Tuning an antibody Fv against the UPF0145 protein Memar_1285

The target was Memar_1285 from Methanoculleus marisnigri: MILTTTEEVPGYAVGEVLGVVSGNTVRAKNVGRDITAGLKSLVGGELEEYTAMLADARTEAYNRMANAARDLGADAVVNVRFATSQTMAAAAELLAYGTAVKLVPRK

The starting antibody Fv was: VH: QVQLVQSGAEVKKPGASVKVSCKASGYTFTNYINHWVRQAPGQGLEWMGRISDNPSATKYAPRLQDRVTMTRDTSTSTVYMELSSLRSEDTAVYYCARDRYDEGFYWGQGTTVTVSS VL: DVVMTQSPLSLPVTLGQPASISCKSSQSFNPEFVLIDINWFQQRPGQSPRRLIYWWKYRDSGVPDRFSGSGSGTDFTLKISRVEAEDVGVYYCMQQDYISDTFGQGTRLEIK

The site centred on a helical stretch of the target from Asp56 to Leu72, together with its N-terminus and the strand residues Asp75 and Lys102. Below, binder residues are labelled heavy or light, and all others belong to the target. Numbering is sequential along each chain. Nothing was measured experimentally; all structures and binding effects were computational predictions.

The first variant was heavy D99E + light Y58K. Heavy Asp99 in CDR-H3 had grazed Arg70, while light Tyr58 in CDR-L2 had hydrogen-bonded to Asp56 and rested against Thr59. When these mutations entered the parent sequence, meaning the best design so far, predicted binding was essentially unchanged, and they were not kept. Heavy Glu99 made no steady contact. Light Lys58 formed a salt bridge with Asp56 but approached Arg27, so attraction and repulsion may have cancelled.

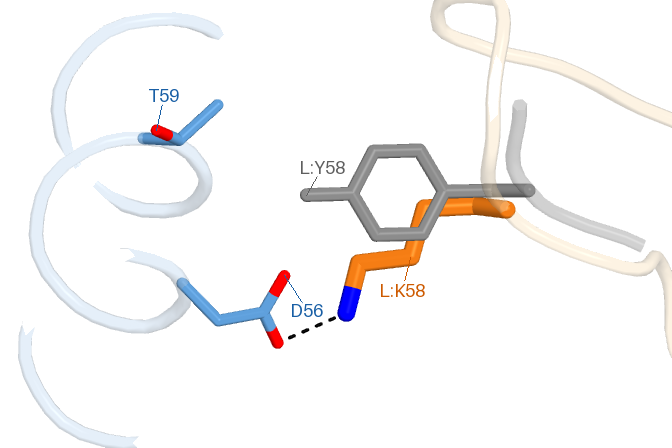
Light Y58K is shown with target Asp56 and Thr59, the old side chain in gray, the new one in orange and target residues in blue. In every panel, a dashed line is a polar contact in that particular model; the text follows the consensus of the predictions, so the two can differ.

Next came light F33W + light Y98K. Light Phe33 in CDR-L1 had brushed Leu3 and Tyr62, and light Tyr98 in CDR-L3 had lain against Met1 and Asp75. The prediction flagged this variant as probably indistinguishable from the parent sequence, which stayed. Light Trp33 made only faint contact. Light Lys98 paired with Asp75, a gain perhaps offset by the nearby positive charge of Lys102.

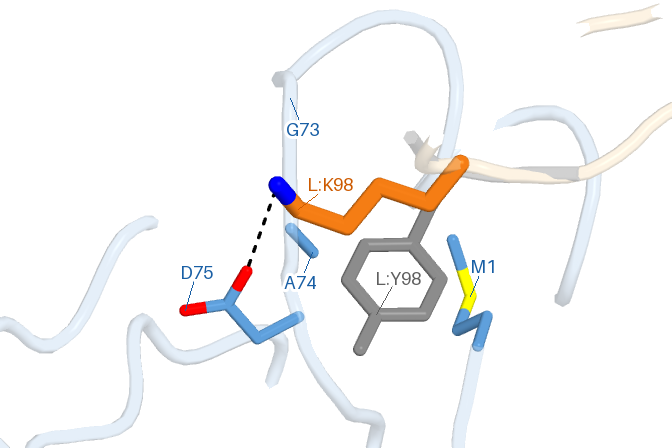
Light Y98K is shown with target Met1, Gly73, Ala74 and Asp75.

Consider heavy I33W + heavy S56Q. Heavy Ile33 in CDR-H1 had skimmed Arg70 and Asp71, and heavy Ser56 in CDR-H2 had hydrogen-bonded to the Leu72 backbone. The pair did not change modelled binding and was set aside. Heavy Trp33 leaned on Arg70, and heavy Gln56 hydrogen-bonded with Glu16 and Lys102. However, heavy Tyr101 lost its hold on Asp71 and heavy Asp102 its salt bridge to Arg64, which suggested a trade between loops.

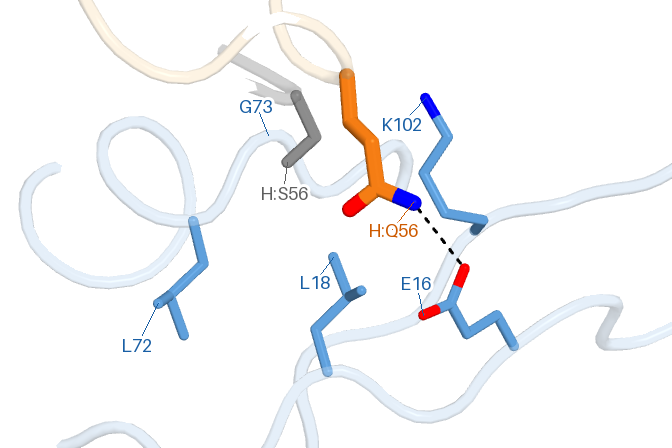
Heavy S56Q is shown with target Glu16, Leu18, Leu72, Gly73 and Lys102.

Heavy N54V replaced a CDR-H2 asparagine that had sat against Leu72. In computed binding, the variant was unchanged, and it was not retained. Heavy Val54 met the same leucine, while neighbouring contacts were both gained and lost. A more hydrophobic side chain here apparently offered no net advantage.

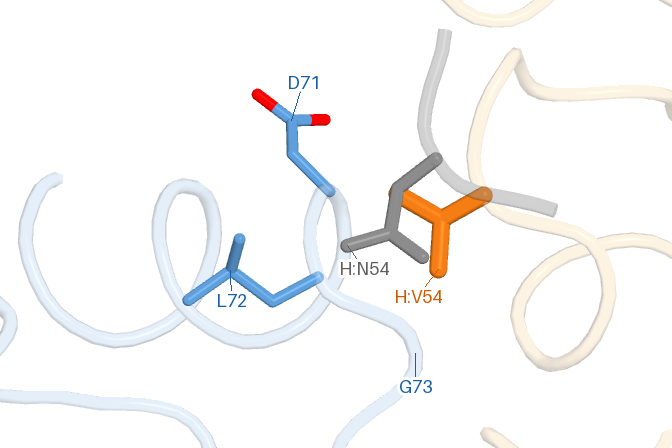
Heavy N54V is shown with target Asp71, Leu72 and Gly73.

Heavy D102E + light Y98H altered the CDR-H3 aspartate paired with Arg64 and the tyrosine beside Met1 and Asp75. When both were introduced, predicted binding improved, and the variant became the parent sequence. Heavy Glu102 kept the salt bridge, light His98 touched Ile2 as well as Met1 and Asp75, and heavy Lys59 gained a salt bridge to Asp75. Glutamate's longer reach or histidine's smaller ring may have eased the fit, but neither was tested alone.

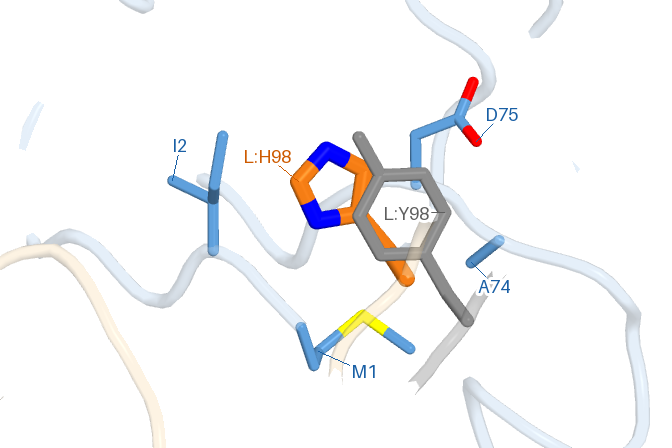
Light Y98H is shown with target Met1, Ile2, Ala74 and Asp75.

Heavy Y101G + light Y58K removed two tyrosines. Heavy Tyr101 in CDR-H3 had covered Asn67, Arg70 and Asp71, hydrogen-bonding to the last, and light Tyr58 had engaged Asp56 and Thr59. The variant was predicted to bind much like the parent sequence and was dropped. Heavy Gly101 hardly reached the target, but light Lys58 paired with Glu60 and heavy Asp99 with Arg70. These salt bridges may have compensated for the missing rings.

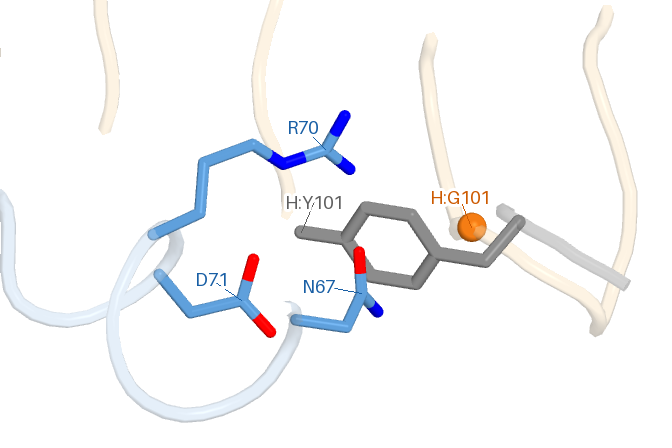
Heavy Y101G is shown with target Asn67, Arg70 and Asp71.

Now take light L35T + light W55T. Light Leu35 in CDR-L1 had nestled against Leu3, Asn63 and Ala66, with a main-chain hydrogen bond to Met1. Light Trp55 in CDR-L2 had lain across Glu60 and Asn63. The pair hurt predicted binding and was rejected. No reliable bound arrangement emerged, so new contacts could not be assigned. Small, polar threonines plausibly covered the helix less well, although either mutation could have been responsible.

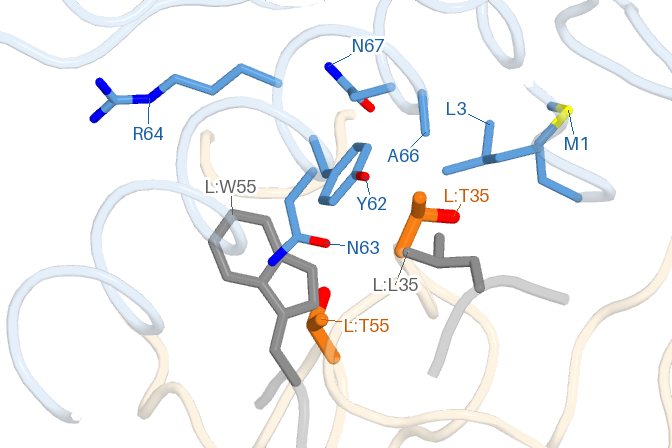
Light L35T + light W55T is shown with target Met1, Leu3, Tyr62, Asn63, Arg64, Ala66 and Asn67.

Heavy A57L enlarged a CDR-H2 alanine that had lightly touched Arg70, Leu72 and Gly73. In modelled binding, this variant was impaired, and the parent sequence stood. Heavy Leu57 pressed against Arg70, but heavy Asn54 moved from Leu72 to other partners, and heavy Ser56 lost a backbone hydrogen bond with Lys102. The extra bulk probably disturbed the seating of the loop.

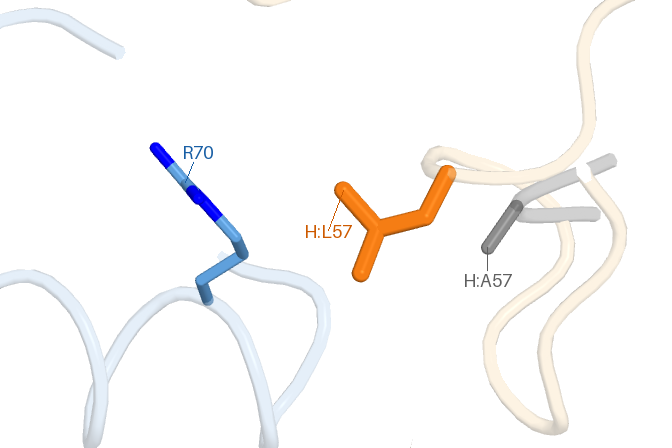
Heavy A57L is shown with target Arg70, with the old binder laid onto the new pose.

Heavy Y101G was then tried alone, again removing the ring from Asn67, Arg70 and Asp71. When it was introduced, computed binding stayed essentially the same, so the tyrosine remained. Glycine made only marginal contact, while heavy Asp99 again paired with Arg70 and heavy Tyr32 settled against Asp71. Neighbours seemed able to make up for the loss in this background.

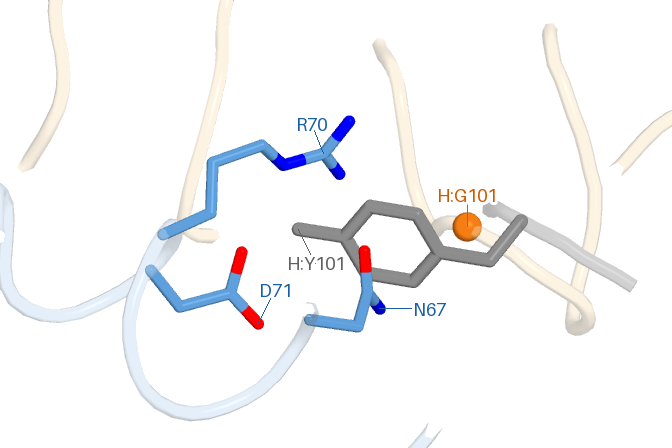
Heavy Y101G is shown beside target Asn67, Arg70 and Asp71.

Heavy Y32G removed a CDR-H1 tyrosine that had no lasting target contact in the parent sequence. The prediction flagged it as probably tighter, and it was carried forward. Heavy Gly32 made a backbone hydrogen bond with Asp71, and light Gln96 gained a hydrogen bond to Arg70, although some contacts elsewhere lapsed. Glycine's small size and flexibility may have let the main chain approach the helix.

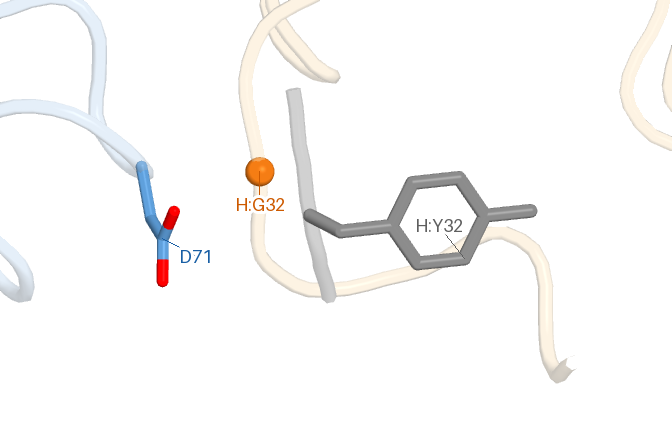
Heavy Y32G is shown with target Asp71.

Let's turn to light Q96L, which replaced that CDR-L3 glutamine bonded to Arg70. It did not change predicted binding and was not adopted. Light Leu96 lay against Arg70 instead. Arginine has a hydrocarbon stem as well as a charged tip, so nonpolar contact may have substituted for the hydrogen bond.

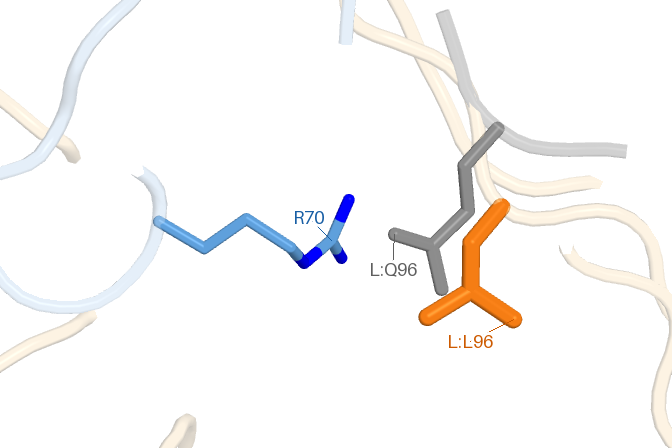
Light Q96L is shown with target Arg70.

Light Y58S + light Q96L replaced the same partner of Arg70 along with the tyrosine resting on Thr59. As for computed binding, the variant was unchanged, and neither mutation was kept. Light Ser58 had no stable contact, and light Leu96 only grazed Met1 and Arg70. Neither original side chain seemed essential, though new backbone hydrogen bonds from CDR-L1 may have masked a cost.

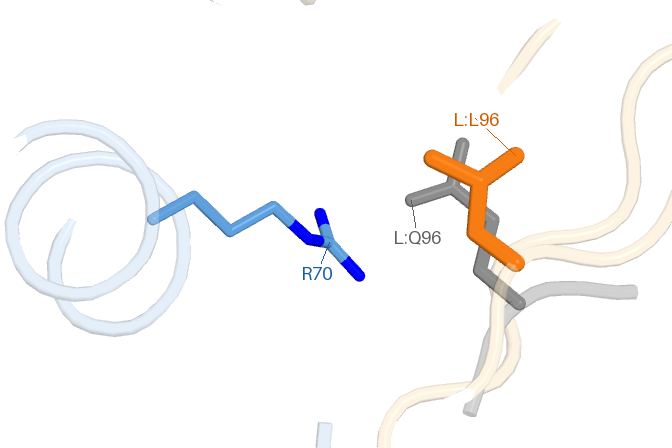
Light Q96L is shown beside target Arg70.

Heavy K59V + light E32L removed two charges. Heavy Lys59 in CDR-H2 had formed a salt bridge with Asp75, whereas light Glu32 in CDR-L1 had no steady partner. When the pair was introduced, predicted binding improved, giving a new parent sequence. Heavy Val59 only brushed Gly73 through Asp75 and Lys102, and light Leu32 found no lasting contact. However, the pose shifted, bringing heavy Pro55 onto Leu72, light Ile36 onto Thr59 and light Trp55 onto Glu60. The gain probably came from this reseating, which could not be assigned to either mutation.

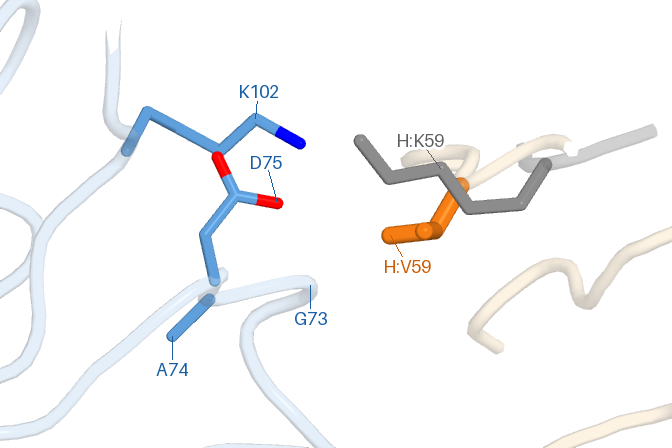
Heavy K59V is shown with target Gly73, Ala74, Asp75 and Lys102.

Heavy P55R replaced the CDR-H2 proline now lying against Leu72. The prediction marked it as probably looser than the parent sequence, and it was discarded. Heavy Arg55 paired with Glu16 and touched Leu18, but it also approached Lys102, and contacts with Thr59, Glu60 and Arg70 were lost elsewhere. Repulsion and poorer packing likely outweighed the new salt bridge.

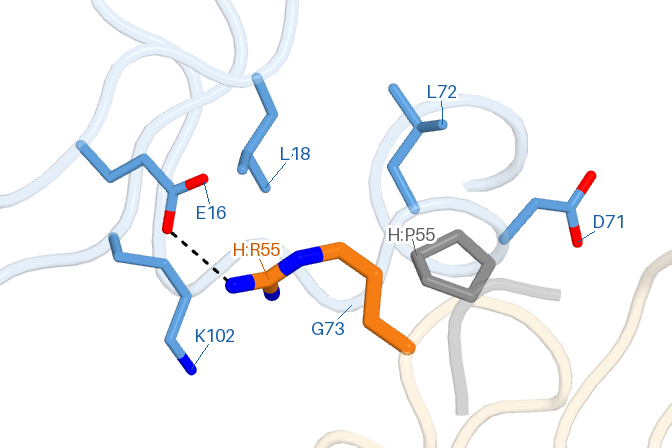
Heavy P55R is shown with target Glu16, Leu18, Asp71, Leu72, Gly73 and Lys102.

Consider heavy V59K + heavy Y101G. Heavy Val59 had sat loosely near Asp75 and Lys102, while heavy Tyr101 had covered Asn67 and Arg70 and hydrogen-bonded to Asp71. The pair hurt predicted binding severely and was rejected. Heavy Lys59 regained Asp75, and heavy Gly101 scarcely met the helix. The pose shifted, separating heavy Pro55 from Leu72, light Ile36 from Thr59 and light Asp37 from Arg70. Lysine may have undone the reseating, or the previously dispensable tyrosine may have become important; this variant could not separate the two.

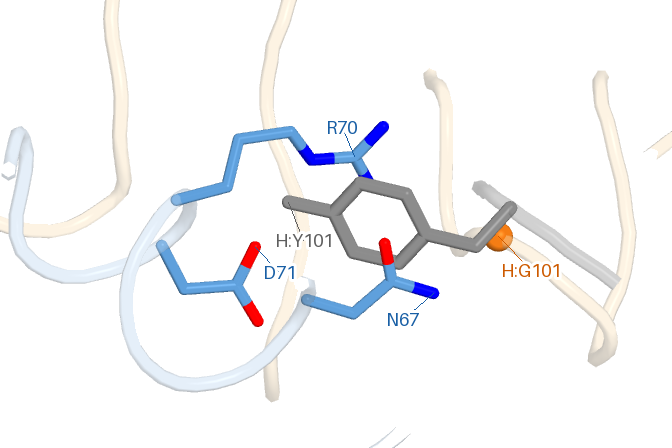
Heavy Y101G is shown with target Asn67, Arg70 and Asp71.

The best design overall carried heavy Y32G + heavy K59V + heavy D102E + light E32L + light Y98H. It was predicted to bind far better than the starting design, with moderate confidence in the modelled interface.

Its sequence was: VH: QVQLVQSGAEVKKPGASVKVSCKASGYTFTNGINHWVRQAPGQGLEWMGRISDNPSATVYAPRLQDRVTMTRDTSTSTVYMELSSLRSEDTAVYYCARDRYEEGFYWGQGTTVTVSS VL: DVVMTQSPLSLPVTLGQPASISCKSSQSFNPLFVLIDINWFQQRPGQSPRRLIYWWKYRDSGVPDRFSGSGSGTDFTLKISRVEAEDVGVYYCMQQDHISDTFGQGTRLEIK

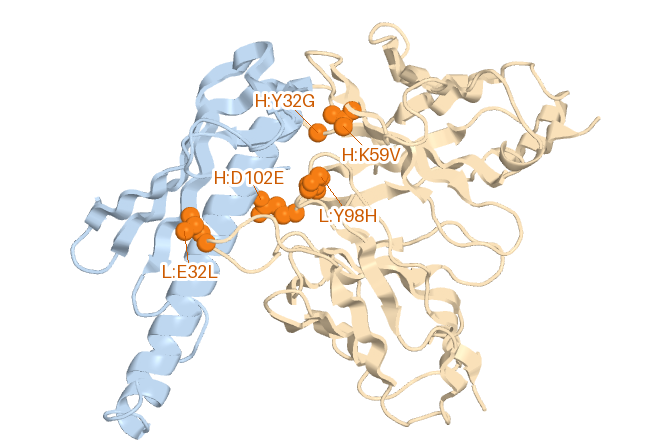
The whole final complex is shown with the target in pale blue, the binder in pale orange and the side chains that differ from the start as orange spheres.

The predictions favored a binder that matched the charges along the target helix and covered the surface between them. Acidic heavy Glu102 and light Asp37 met Arg64 and Arg70, and basic light Lys57 met Asp56. Aromatic and aliphatic side chains at light 33, 36, 55 and 56 covered the region from Thr59 to Asn63, while heavy Ile33, heavy Pro55 and heavy Tyr101 covered Asn67 to Leu72. Light His98 and light Ile99 engaged the N-terminus. Glycine at heavy 32, hydrogen-bonded to Asp71, was the only improvement isolated by a single mutation. Glutamate at heavy 102 with histidine at light 98, and nonpolar residues at heavy 59 and light 32, were supported only as pairs.

The predictions disfavored a bulky leucine at heavy 57, arginine at heavy 55, threonines at both light 35 and light 55, and restoring heavy Lys59 while removing heavy Tyr101. New salt bridges brought no net predicted gain where the introduced residue also lay near a like charge, and the seating of the loops as a whole appeared to matter more than any one added contact.